# Mutating a helical minibinder against NATD1

The target was the protein NATD1 from Triatominae, the kissing bugs, and the sequence used may represent a single domain. The site considered here consisted mostly of loops, with additional residues from helices and a strand.

Target sequence: MAAFLYKPLLRNLKLDVLQLQTKPLFLSSVLKGLIHDEEKHYFILKMPNGVAHVTYKKLNGVLDLNHTYVPEKFRGTGVAAALAKEVFDYCLRNGIHVKISCNYLERYYEAHSSFYQSIVV

The starting design was a helical minibinder of 66 residues.

Starting sequence: SLENEVRALIRELESQGLHEAAELFREALRMIQRMARKGAISEEDAKEMMREVIKMQREVLRRNNQ

In silico complex, binder last:
């Protein structure tokens, strides 16, 4: 009786754990993972032949995301969108509130605001 | 071949109902392919990145089967 009710619950728990573990792992493999340099105030996405980054200014615990750089050779490959997603996901996951002062990131946010509106000031 | 491994992994992910994982796997591979087509990374780097993505996906499946 209890065994067959217990199996669906255990399967759901395994799926949830795997999904939490796979998102960072896949991004880490493709993009070498997001690095947050809190001392220099930037987020870095490393690629084999270059780096992309978002810089910010910190004001009263809010990160004002003010510049996005992607090397020209990576333009049109999805790297800018991946960097934006990684930064917003990081801030959402860590409860970090952001202000957006970068044209690219503002357009990205407008297209995905249902996911991130809780952290954007 | 990498193509055969990719197809087999996508088929297995879809058969287990892991549709979001399969879509993320495809998107990661397409991003690598675009980088290679534009010359942003070498073919050797692209193959290495694809192998790493495949390795991670196999680990996901291995954990899911335990």
């Amino acid at each position: 009786m209890a065994a067959f009710l217990y199996k669906p619950l255990l399967r759901n728990l395994k799926l949830d754990v795997l999904q939490l573990q796979t998102k960072p792992l896949f991004l880490s493999s493709v993009l070498k993972g997001l690095i947050h340099d809190e001392e220099k105030h930037y987020f870095i996405l490393k690629m084999p032949n270059g780096v992309a980054h978002v810089t910010y200014k910190k004001l009263n615990g809010v990160l004002d995301l003010n510049h996005t750089y992607v090397p020209e050779k990576f333009r049109g490959t999805g790297v800018a969108a991946a960097l934006a997603k990684e930064v917003f996901d990081y801030c959402l996951r860590n409860g970090i509130h952001v202000k957006i002062s970068c044209n690219y990131l503002e357009r990205y946010y407008e297209a995905h605001s249902s996911f991130y509106q809780s952290i954007v000031v | 071949s990498l193509e055969n491994e990719v197809r087999a992994l996508i088929r297995e992910l879809e058969s287990q109902g892991l549709h979001e994982a399969a879509e993320l796997f495809r998107e990661a591979l397409r991003m690598i392919q675009r980088m290679a087509r534009k010359g942003a990374i070498s073919e050797e780097d692209a193959k290495e990145m694809m192998r790493e993505v495949i390795k991670m996906q196999r680990e996901v499946l291995r954990r899911n089967n335990q």

A script chose the mutations, applying each set to the best design so far, called the baseline. All structures and effects on binding described here were predicted by computer, and none was measured in an experiment.

## 1. E52F + R63I

This pair was predicted to be neutral. Both mutations replaced charged residues on the binder's third helix with hydrophobic ones. Neither the starting design nor the variant could be placed reliably on the target, so the added nonpolar surface did not define an interface. The starting design remained the baseline.

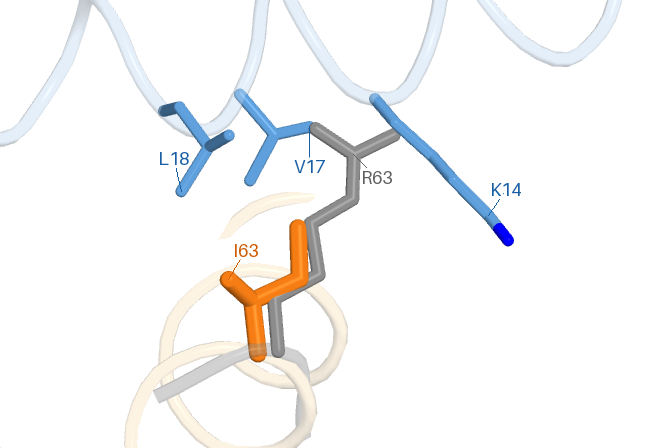
R63I near target K14, V17 and L18, with the old binder laid onto the new pose, the old side chain in gray, the new one in orange and target residues in blue. Only one of the repeated predictions is pictured each time, with dashes for its possible hydrogen bonds; some don't hold up in repeat predictions, and the text doesn't count them.

## 2. M31T + V53W

Together, these mutations were expected to hurt, and they were dropped. A flexible methionine on helix 2 became a short, polar threonine, while a valine on helix 3 became a bulky tryptophan. The binding mode stayed uncertain, leaving no way to blame either change.

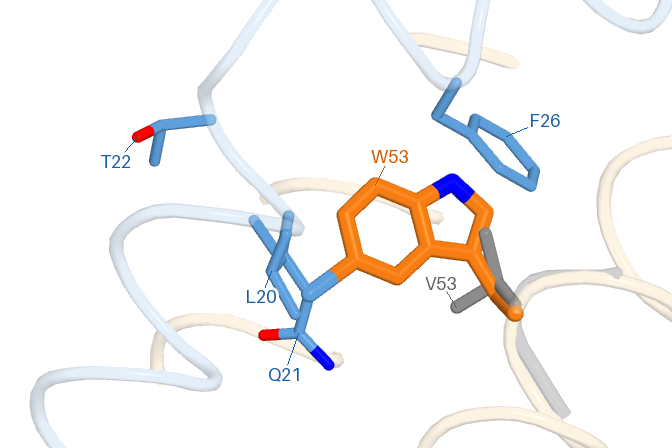
V53W with target L20, Q21, T22 and F26, the old binder overlaid on the new pose.

## 3. R34Y + D45S

This combination was predicted to be deleterious and was not kept. It removed a positive charge from helix 2 and a negative charge from helix 3. There were no trustworthy contacts to explain the result.

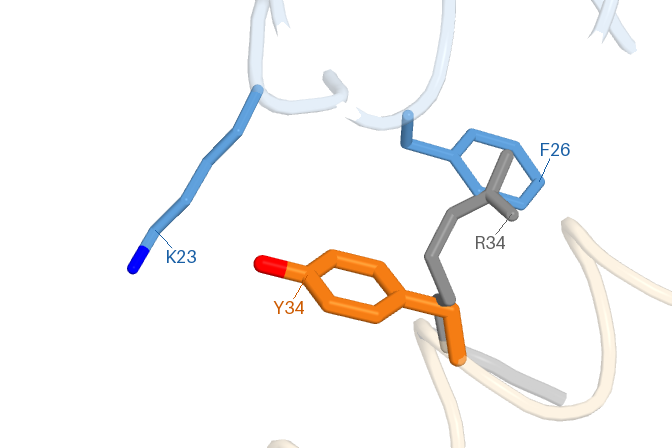
R34Y with target K23 and F26, the old binder overlaid on the new pose.

## 4. I32K + V53A

The prediction for this pair was deleterious, so the baseline stood. Lysine put a charge at a hydrophobic position on helix 2, and alanine shortened a side chain on helix 3. Both could have loosened the binder's own packing, although the uncertain complex offered no evidence for that.

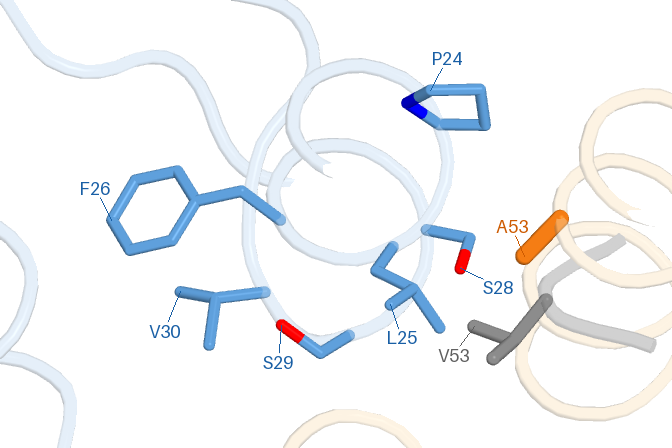
V53A with target residues including L25, F26, S29 and V30.

## 5. D45R + N64V

These two helix 3 mutations were expected to hurt and were discarded. One reversed a charge, and the other replaced a polar amide near the C-terminus with a branched hydrocarbon. The binder still lacked a dependable position on the target, and the cause remained unclear.

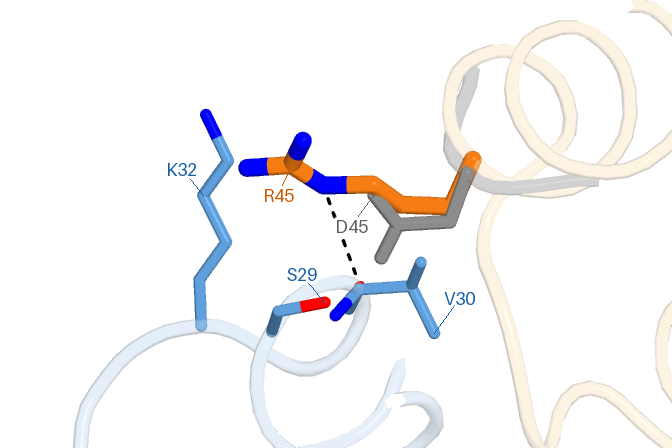
D45R with target S29, V30 and K32, the old binder overlaid on the new pose.

## 6. L24I

L24I was predicted to be neutral and was not carried forward. Leucine and isoleucine have the same size and differ in where they branch, so this was a conservative change to helix 2. It left the binding mode unresolved.

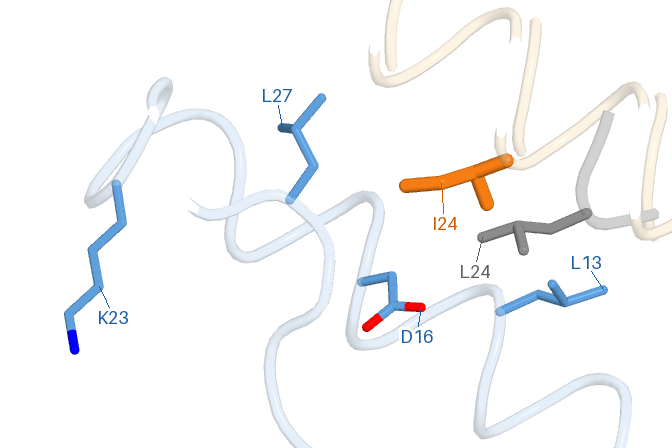
L24I with target L13, D16, K23 and L27.

## 7. R34H

Histidine at binder position 34 was expected to hurt, and the arginine stayed. A long, positive side chain on helix 2 had become a shorter, mostly uncharged ring. Design 3 had also lost this arginine and fared worse, but neither model was reliable enough to show why.

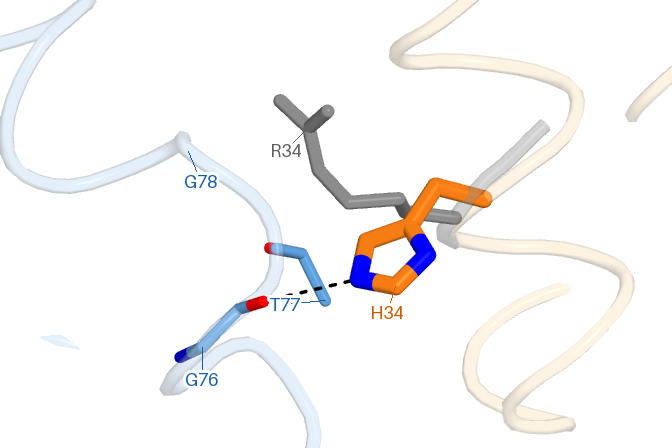
R34H with target G76, T77 and G78.

## 8. F25Y + V53L

This pair was predicted to be beneficial and became the baseline. For the first time, the binder took a credible position on the target. Its Y25, on helix 2, rested against target L25, while its L53, on helix 3, met target V30.

Tyrosine kept the aromatic ring and added a hydroxyl, and leucine reached slightly farther than valine. Both plausibly suited the hydrophobic side chains of this target loop. Leucine may have been a better size than the tryptophan or alanine tried earlier, but each came with a second mutation, so the credit could not be divided.

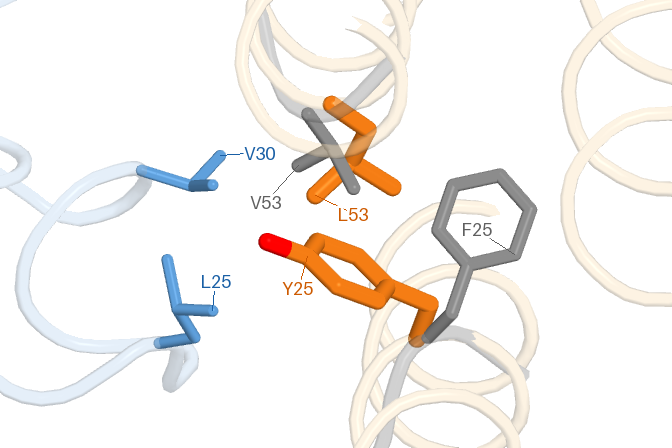
F25Y and V53L with target L25 and V30, the old binder overlaid on the new pose.

## 9. M49I + M56F

Replacing these two helix 3 methionines was predicted to be strongly deleterious. In the baseline, binder M49 lay against target V30, L31 and P48, and binder M56 against target L25, S29 and V30. The variant no longer had a well-defined binding mode.

Methionine can bend to follow an uneven surface, and branched isoleucine or a rigid phenylalanine ring may have fitted less easily. Either mutation could have been responsible, and neither was kept.

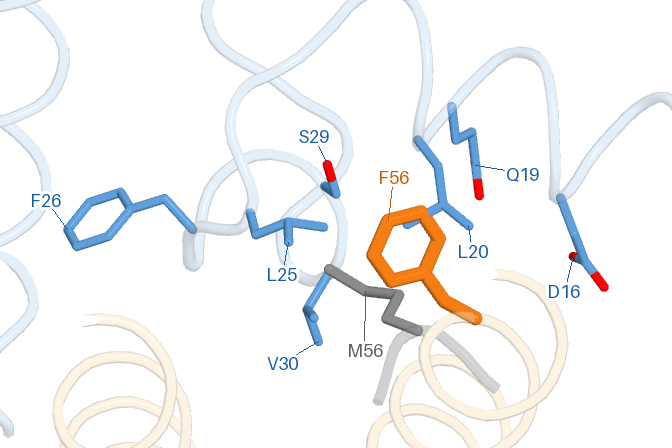
M56F with target residues including L25, S29 and V30, the variant overlaid on the earlier design's pose.

## 10. A28D

A28D was expected to help greatly, and it joined the baseline. The alanine on helix 2 had made a nonpolar contact with target L27. Aspartate instead sat against target S29 and V30, forming hydrogen bonds to S29 and to the backbone of V30. The binder shifted, and its K38 lost contact with target T77.

Loops often leave backbone NH groups available, and a short carboxylate is well suited to accepting hydrogen bonds from these and from serine. Such directional bonds probably anchored the loop in a way that alanine could not.

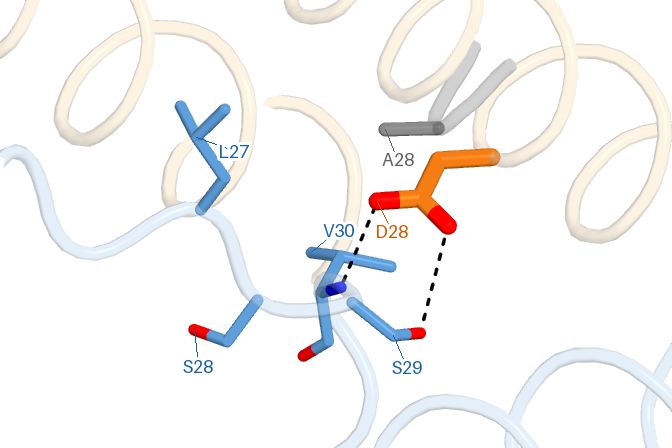
A28D with target L27, S28, S29 and V30.

## 11. K47E

This charge reversal on helix 3 was predicted to be highly deleterious and was rejected. Neither lysine nor glutamate touched the target consistently, yet the binder moved. Direct contacts did not explain the loss, though altered electrostatics within the binder was one possibility.

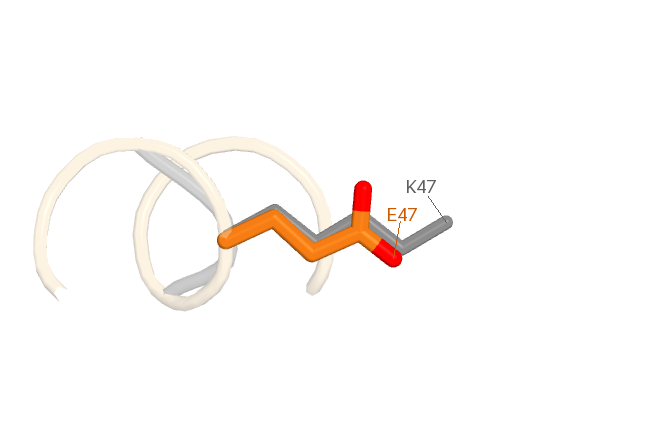
K47E, with the old binder overlaid on the new pose and no target residue close enough to draw.

## 12. R63Y

On its own, R63Y was expected to hurt, leaving the baseline unchanged. The arginine, near the end of helix 3, had leaned against target L25, whereas tyrosine found no lasting partner. Arginine's long, flexible stem can pack against nonpolar groups, and losing that contact may have been the cost.

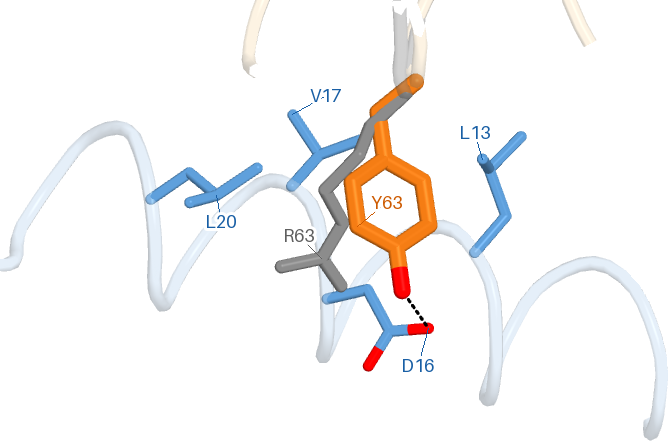
R63Y with target L13, D16, V17 and L20, the old binder overlaid on the new pose.

## 13. A21W

Tryptophan at this helix 2 position was predicted to be deleterious and was dropped. The alanine had just grazed target L27. The much larger ring made only glancing contact with target K23 and F26, and the binder shifted. The extra bulk seemed to displace the helix without finding a pocket to fill.

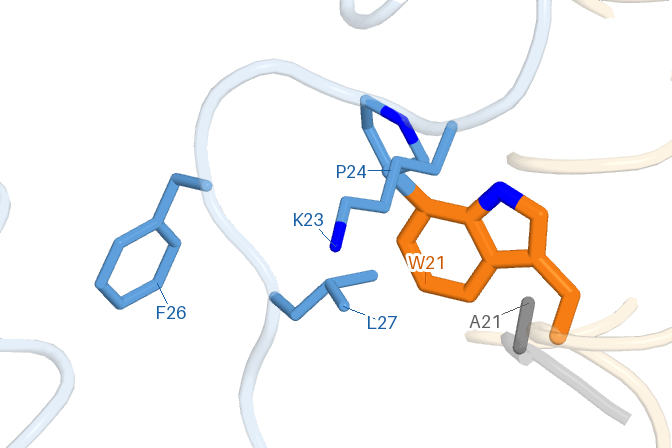
A21W with target K23, P24, F26 and L27.

## 14. E52Q

E52Q was expected to hurt, so glutamate was retained. Binder E52, on helix 3, had brushed target V30, while glutamine made no persistent contact. Elsewhere, the backbone of binder A40 gained a hydrogen bond to target N49, which evidently did not compensate.

The two side chains have similar shapes, suggesting that the negative charge mattered. Target K32 was nearby, although this baseline showed no steady salt bridge to it.

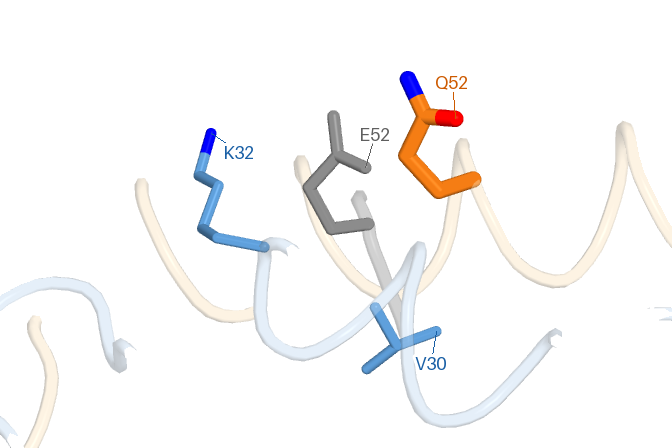
E52Q with target V30 and K32.

## 15. M56I + R63Y

These helix 3 mutations were predicted to be strongly beneficial, and both entered the baseline. Binder M56 had packed against target V30, whereas I56 lightly touched target S28, S29, V30 and K32. Binder Y63 again gave up the arginine's contact with target L25 without replacing it.

Contacts also changed along helix 2. Binder L24 gained packing against target S29, and binder Y25 formed a hydrogen bond to the backbone of target S28, while binder M31 lost contact with target A82.

Since R63Y alone had been unfavorable on the same baseline, the comparison pointed to M56I, either by itself or in concert with the tyrosine. Its own light contacts hardly explained so large a gain. The more compact side chain may have let the target loop settle against helix 2.

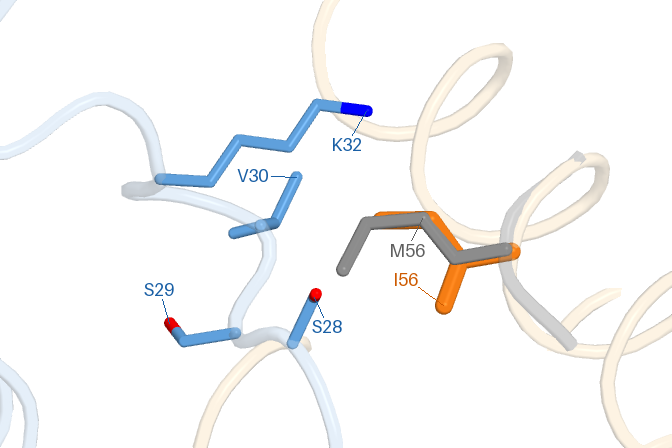
M56I with target S28, S29, V30 and K32.

## 16. E20S + E52L

Exchanging these two glutamates was predicted to be deleterious, and the baseline held. On helix 2, binder E20 had rested against target F115, while the shorter serine only skimmed target L27. On helix 3, binder E52 by now packed against target V30 and formed a salt bridge with target K32. Leucine preserved the packing but could not pair with the lysine.

That loss agreed with design 14 in suggesting a role for the negative charge, though the missing contact with target F115 could also have contributed.

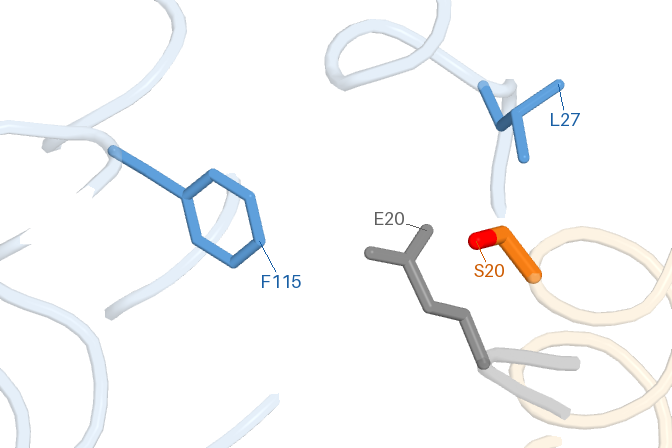
E20S with target L27 and F115.

## 17. M49R + N64W

This helix 3 pair was expected to hurt severely and was discarded. Binder M49 had nestled against target V30, L31 and P48, while binder N64 had no regular partner on the target. After the mutations, the binder could no longer be placed with confidence.

Forcing a charge into that hydrophobic patch was the likelier cause, but an effect of the tryptophan could not be excluded.

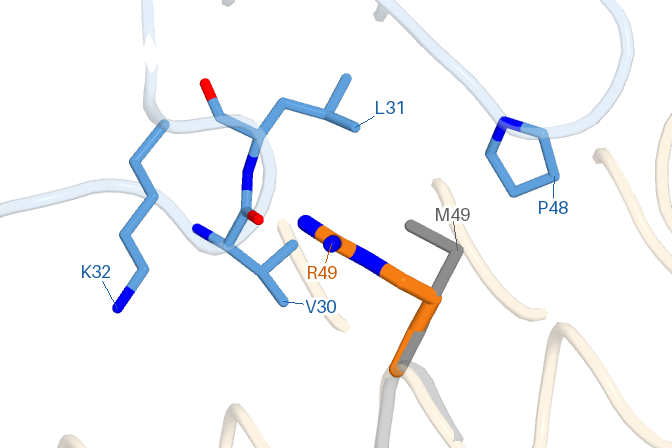
M49R with target V30, L31, K32 and P48, the variant overlaid on the earlier design's pose.

## The final design

Design 15 was the best overall, carrying F25Y + A28D + V53L + M56I + R63Y. It was predicted to be a large improvement on the start, with a confidently modelled interface.

Final sequence: SLENEVRALIRELESQGLHEAAELYREDLRMIQRMARKGAISEEDAKEMMRELIKIQREVLRYNNQ

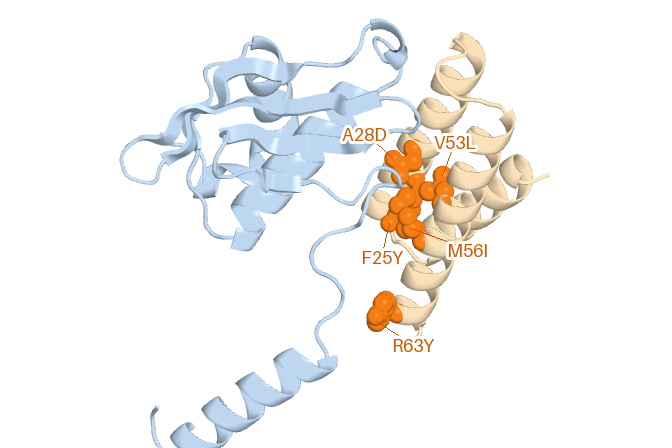
The whole final complex, with the target in pale blue, the binder in pale orange and side chains that differ from the start as orange spheres.

## What this target wants from a binder

The predictions favored a binder that held the target's L27 to K32 loop with two helices, mixing hydrogen bonds with hydrophobic packing. The clearest single gain came from aspartate at binder position 28, which bonded to target S29 and the V30 backbone. A tyrosine at binder position 25 added a bond to the target's S28 backbone, while a small A21 and a nonpolar L24 on the binder covered target L27.

On helix 3, the favored residues were a flexible methionine at 49 against target V30, L31 and P48, a leucine at 53 against target V30, and a compact isoleucine at 56. Once the binding mode was established, glutamate was preferred at 52, where it came to pair with target K32. The evidence for positions 49, 53 and 56 came from paired mutations, so those preferences were less certain.

The final model also engaged the target from K73 to V79, through residues retained from the start. Binder M31, M35, A40 and I41 supplied nonpolar packing, and the long, basic R34 and K38 of the binder bonded to the backbones of target T77 and R75, respectively. Nearby, binder I41 and D45 lay against target P48.

The predictions argued against a bulky ring at binder position 21, removing the negative charge at 52 from the established interface, and probably placing a charge at 49. They also disfavored histidine at 34 and a charge reversal at 47, a position that mattered despite having no consistent contact with the target.